Scientist: The target is a PaaI family thioesterase from Actinomycetes: MTGTTSKVEQSLGPYVEHLGLQFEQVSPDRVIAGWSVRGDLLQPHGILHGGVHCAVVESVASVAADCWLGDRGMVVGVSNATDFFLPATAANGRLTSTALPVHRGATHQVWVVETVDAVGSLVARGQVRLQNLR

The starting antibody Fv, numbered sequentially along each chain, is: VH: EVQLVQSGAEVKKPGESLKISCKGSGYTVTFREAHWVRQAPGQRLEWMGSIYISSGIPAYNQKFKDRFVFSLDTSVSTAYLQISSLKAEDTAVYYCAREDENLREYWGQGTTVTVSS VL: DIQMTQSPSSVSASVGDRVTITCSASQGKYVSINWYQQKPGKAPKLLIYHTDKLASGVPSRFSGSGSGTDFTLTISSLQPEDFATYYCQYVFYEPLTFGGGTKLEIK

Colleague: All structures and binding effects here are predicted by computation rather than measured in a laboratory.

Scientist: Is VL Lys29→Asn expected to increase affinity for the target?

Colleague: No, a decrease is expected. In CDR-L1, Lys29 forms a salt bridge with target Asp66 and hydrogen-bonds to the backbone of target Gly70 and Gly73. Asparagine is shorter and neutral, so it probably cannot do both, though the mutant has no reliable pose to confirm this.

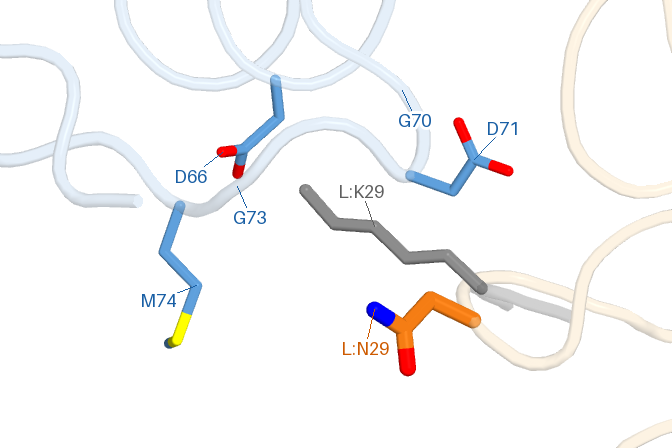
VL Lys29→Asn near target Asp66, Gly70, Asp71 and Gly73, with the old side chain gray, the new one orange and target residues blue. The close-ups each come from a single predicted structure, whose polar contacts are dashed; the discussion ignores those that don't recur across predictions.

Scientist: How does VH Glu33→Asp + Ser54→Glu affect the favourability of binding?

Colleague: It is predicted to go up, making this the reference. In CDR-H2, Ser54 only grazes target Arg94, whereas glutamate packs against it and forms a salt bridge. In CDR-H1, Asp33 loses the hydrogen bond Glu33 makes to target Thr5. The new charge pair is a plausible explanation, but neither mutation is tested alone.

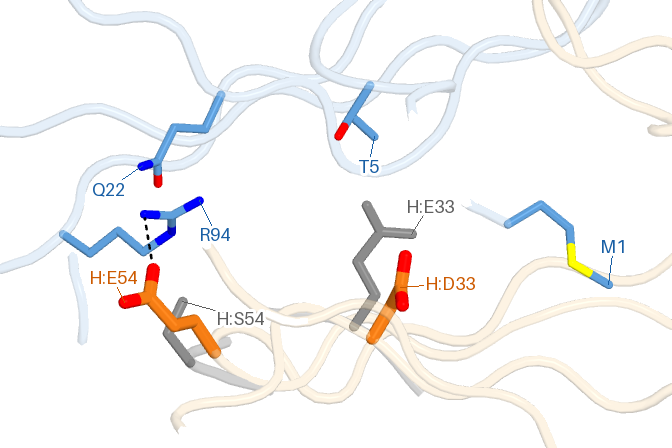
VH Glu33→Asp + Ser54→Glu with target Met1, Thr5, Gln22 and Arg94.

Scientist: With VL Lys29→Tyr, would the complex be more or less stable?

Colleague: Much less stable, the prediction says, and its pose is uncertain. Lys29 lies against target Asp71 and bonds to the Gly73 backbone. Tyrosine has length but, like asparagine, no positive charge, which suggests this acidic patch prefers a flexible cation.

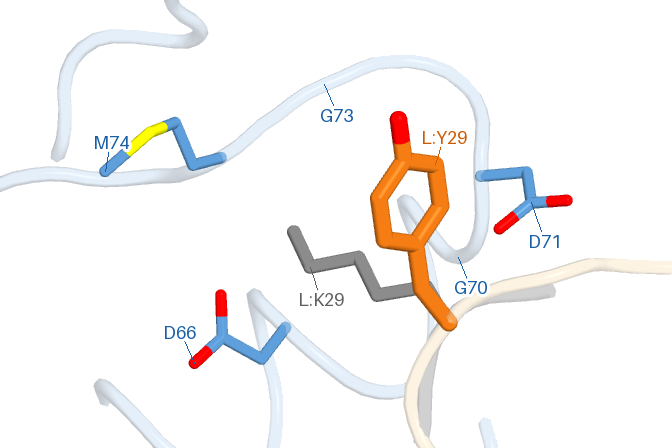
VL Lys29→Tyr, overlaid on the reference pose, near target Asp66, Asp71 and Gly73.

Scientist: True or false: VH Glu105→Asp would boost affinity.

Colleague: True, predicted affinity rises, and this becomes the reference. Glu105 in CDR-H3 already hydrogen-bonds to target Thr2. Aspartate keeps that hold and adds a bond to the target Met1 backbone, while VH Arg98 and Leu103 gain backbone bonds to the same two residues. VH His35 loses its bond to Met1, but the shorter acid seems to seat the target's N-terminus better overall.

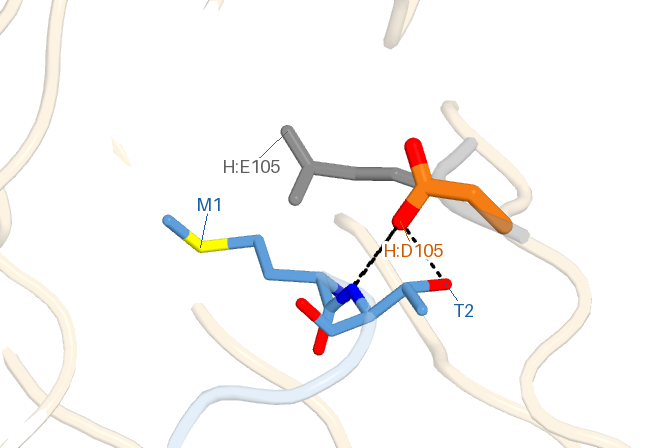
VH Glu105→Asp with target Met1 and Thr2.

Scientist: Should we expect higher affinity from VL Tyr30→Trp?

Colleague: No, little change is expected, so the reference stays. Tyr30 in CDR-L1 rests on target Asp66. Tryptophan hydrogen-bonds to it and packs against target Ser11, but VH Arg98 loses its backbone bond. Either aromatic appears acceptable here.

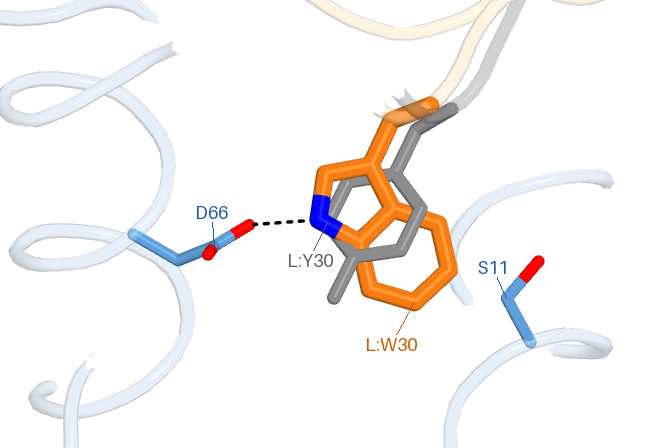
VL Tyr30→Trp with target Ser11 and Asp66.

Scientist: What does VL Tyr93→Asp do to the favourability of binding?

Colleague: It falls sharply in the prediction. Tyr93 in CDR-L3 nestles against target Val8, Val26 and Cys67 and hydrogen-bonds to Asp66. No dependable pose emerges for the mutant, but aspartate would presumably leave that hydrophobic surface uncovered and put one acid beside another.

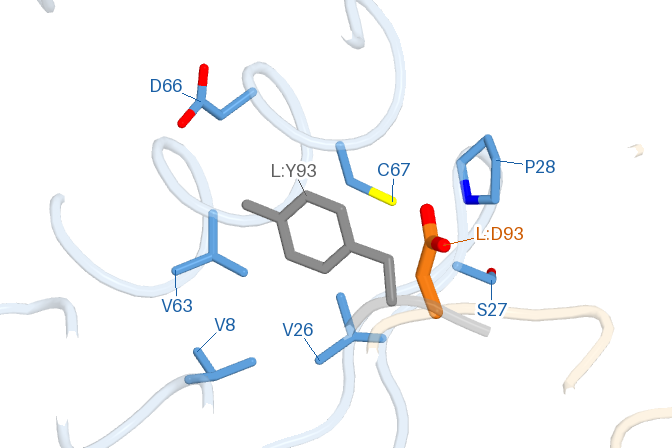
VL Tyr93→Asp among target Val8, Val26, Asp66 and Cys67.

Scientist: Would VH Tyr52→Lys + Glu54→Asp make the complex more or less stable?

Colleague: Far less stable, as modelled. Tyr52 in CDR-H2 lies on target Glu24, and Glu54 pairs with target Arg94. Lysine removes the ring and aspartate shortens the acid's reach. Either could matter, and the mutant's pose is too uncertain to tell.

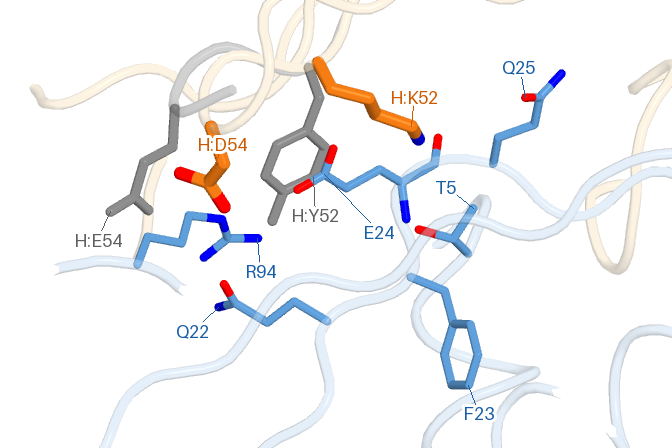
VH Tyr52→Lys + Glu54→Asp, overlaid on the reference pose, near target Glu24 and Arg94.

Scientist: True or false: VH Arg32→Asn would raise affinity.

Colleague: False; computed affinity goes down. Arg32 in CDR-H1 forms a salt bridge with Glu9 on the target's N-terminal helix. Asparagine keeps no lasting contact, probably because it lacks both the reach and the charge.

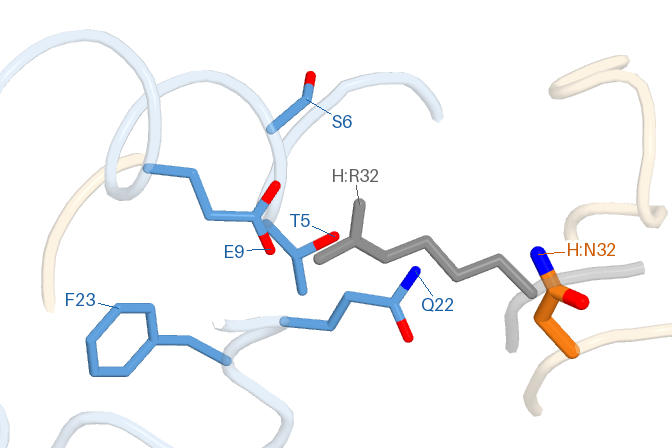
VH Arg32→Asn near target Thr5, Glu9 and Phe23.

Scientist: Is VH Arg32→His expected to increase affinity?

Colleague: No, a decrease is expected here too. The bridge to target Glu9 disappears, and histidine finds no stable partner. Being shorter and mostly neutral, it seems a poor substitute for arginine.

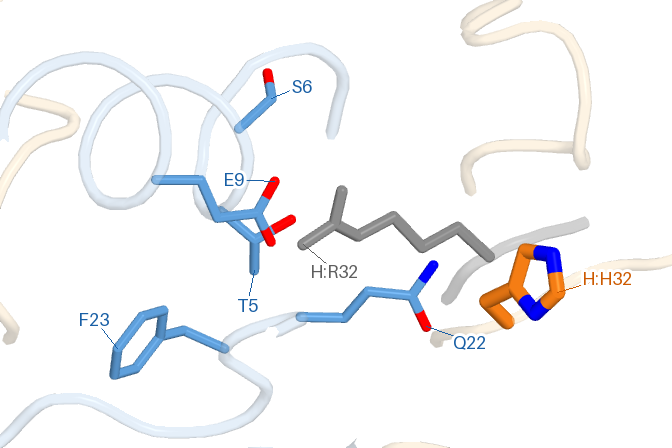
VH Arg32→His near target Thr5, Glu9 and Phe23.

Scientist: How is the favourability of binding affected by VH Asp105→Tyr?

Colleague: It is predicted to drop steeply. Asp105 anchors target Met1 and Thr2 through hydrogen bonds. The mutant cannot be placed with confidence, but a bulky neutral ring would likely crowd the N-terminus and break bonds that either acid can supply.

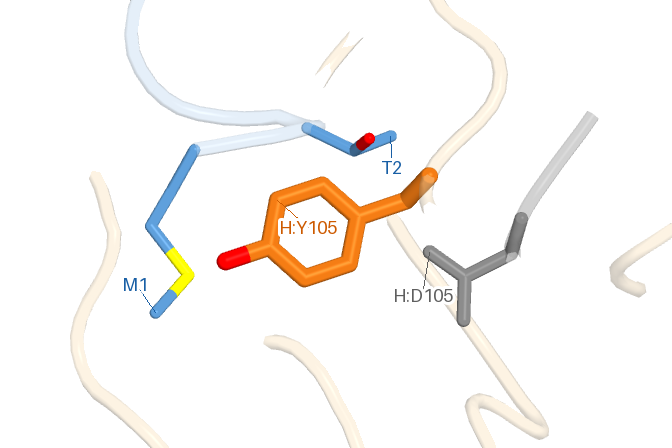
VH Asp105→Tyr with target Met1 and Thr2.

Scientist: If VH Asp33→Glu + VL Glu94→Ala went in, would the complex be more or less stable?

Colleague: Less stable, by prediction. VH Asp33 hardly meets the target, while glutamate hydrogen-bonds to target Thr4 and Thr5. In CDR-L3, however, Glu94 bonds to target Gln25 and pairs backbone to backbone with Val26, and alanine retains neither contact. VL Lys29 also loses its salt bridge. Releasing the target strand may outweigh the gain, though the two effects are not separated.

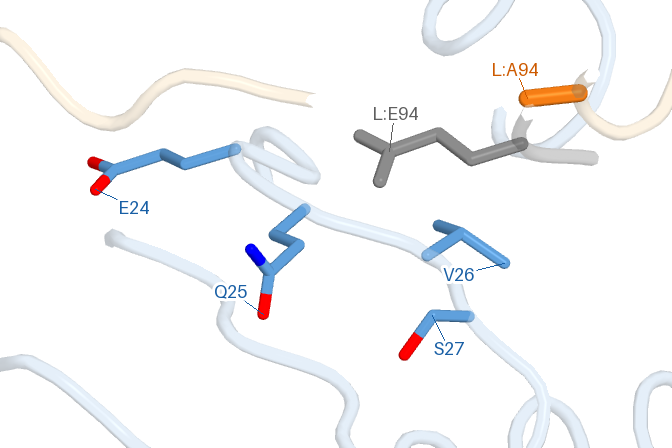
VL Glu94→Ala beside target Gln25, Val26 and Ser27.

Scientist: True or false: VL Val91→His would boost affinity.

Colleague: False; predicted affinity declines. Val91 in CDR-L3 packs against target Thr4. Histidine keeps that contact and adds bonds to the backbone of target Thr2 and Gly3. Yet VH Arg98 and Asp105 each lose a backbone bond, and VL Lys29 loses its salt bridge. The larger ring may gain its own contacts by disturbing others.

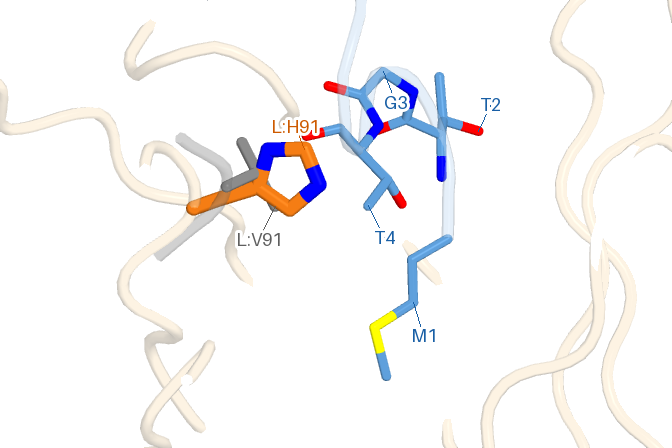
VL Val91→His with target Thr2, Gly3 and Thr4.

Scientist: Is higher affinity expected from VH Asp33→His?

Colleague: Yes, an increase is expected, and this mutant becomes the reference. Aspartate only brushes target Met1 and Thr4. Histidine packs against target Thr5 and Glu24 and hydrogen-bonds to the Glu24 backbone, while VL Tyr36 gains a bond to Met1. The ring seems to span the N-terminal segment and the strand, and it removes a negative charge near Glu24.

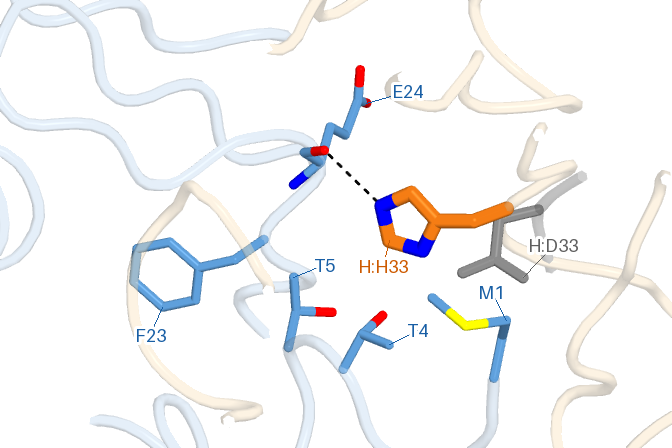
VH Asp33→His with target Met1, Thr4, Thr5 and Glu24.

Scientist: How does VH Tyr52→Phe affect the favourability of binding?

Colleague: It is essentially unaffected in the prediction, so the reference stands. Phenylalanine still covers target Glu24 and also touches Gln22, although VL His50 loses contact with target Ser6. The tyrosine hydroxyl appears dispensable.

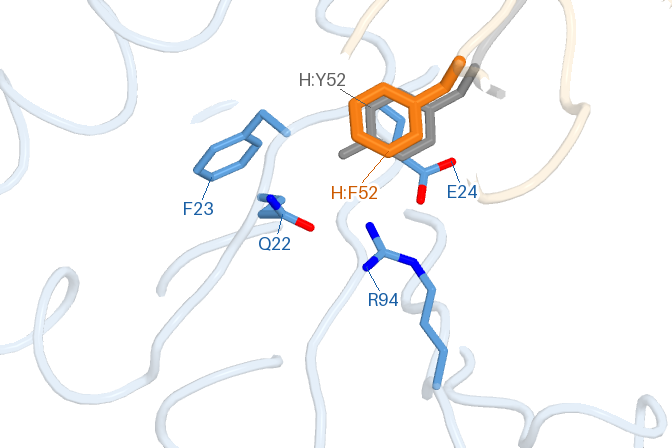
VH Tyr52→Phe with target Gln22, Phe23 and Glu24.

Scientist: Would the complex be more or less stable with VH Arg32→Gly?

Colleague: Much less stable, as computed. In this reference, Arg32 bridges to target Glu9, packs against Gln22, and hydrogen-bonds to Thr5 and the Phe23 backbone. Glycine leaves only a faint touch on Thr5. All three replacements lose the salt bridge, which points to a need for a long, positive side chain.

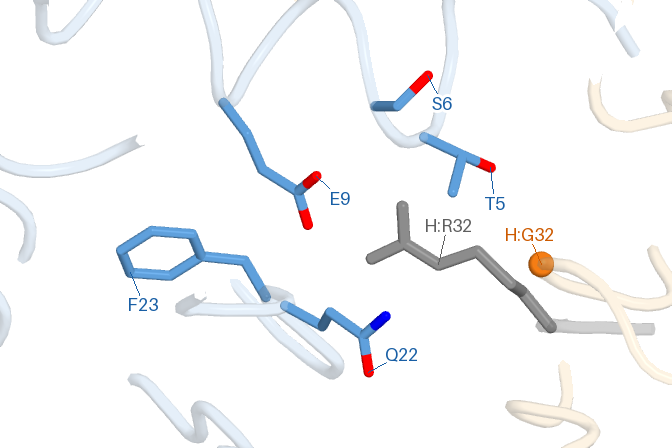
VH Arg32→Gly near target Thr5, Glu9, Gln22 and Phe23.

Scientist: True or false: VL Phe92→Ile + Tyr93→Gln would boost affinity.

Colleague: False; predicted affinity falls a long way. Phe92 covers Lys7, Val8 and Ser11 on the target helix, whereas isoleucine reaches only Lys7. Gln93 still meets target Val26 and Cys67 but gives up Val8 and the bond to Asp66. Both rings leave Val8 together, a likely cost that cannot be assigned to either mutation alone.

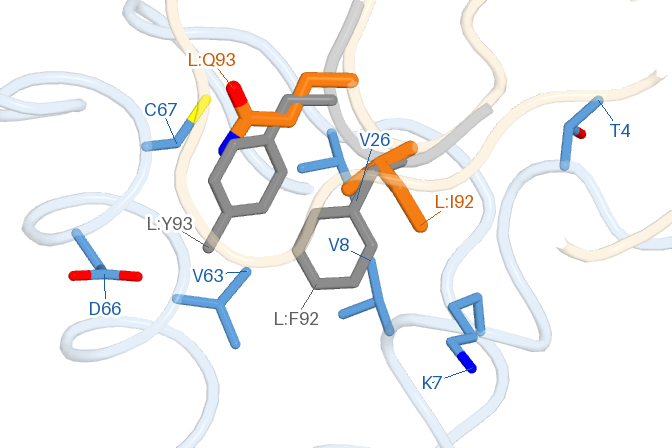
VL Phe92→Ile + Tyr93→Gln with target Lys7, Val8, Val26, Asp66 and Cys67.

Scientist: Is VH Pro58→Arg expected to increase affinity?

Colleague: No, a decrease is expected. The backbone of Pro58 in CDR-H2 hydrogen-bonds to target Arg30. Arginine loses that bond and only skims target Gln25 and Arg30, and VH Asp105 loses a bond to target Thr2. Proline may hold the loop in shape, and another positive charge may be unwelcome near Arg30.

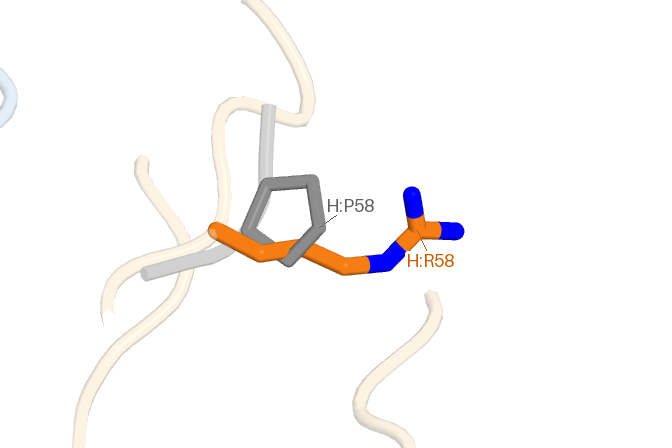
VH Pro58→Arg, with no target residue close enough to be drawn.

Scientist: Which design comes out best overall?

Colleague: The one carrying VH Glu33→His + Ser54→Glu + Glu105→Asp, with VL unchanged. It is predicted to bind far better than the start, with a confidently modelled interface. Its sequence is: VH: EVQLVQSGAEVKKPGESLKISCKGSGYTVTFRHAHWVRQAPGQRLEWMGSIYIESGIPAYNQKFKDRFVFSLDTSVSTAYLQISSLKAEDTAVYYCAREDENLRDYWGQGTTVTVSS VL: DIQMTQSPSSVSASVGDRVTITCSASQGKYVSINWYQQKPGKAPKLLIYHTDKLASGVPSRFSGSGSGTDFTLTISSLQPEDFATYYCQYVFYEPLTFGGGTKLEIK

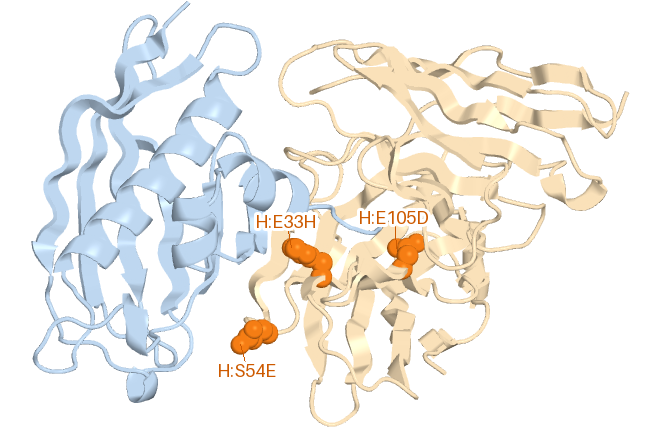
The final complex, with the target pale blue, the binder pale orange and side chains that differ from the start as orange spheres.

Scientist: What does this target want from a binder?

Colleague: The predictions favor a close fit around the target's N-terminus, with a short acid at VH 105 and a compact valine at VL 91. They favor long side chains of complementary charge: VH Arg32 for target Glu9, VL Lys29 for the Asp66 patch and, less certainly, VH Glu54 for target Arg94. Along the target strand, they favor VH His33 and an aromatic at VH 52 against Glu24, with VL Glu94 and VH Pro58 retained. The aromatic pair VL Phe92 and Tyr93 suits the surface around target Val8, while VL 30 accepts tyrosine or tryptophan.

They disfavor neutral replacements at VH 32 or VL 29, bulk at VH 105, an acid at VL 93, and new hydrogen bonds gained at the expense of established ones.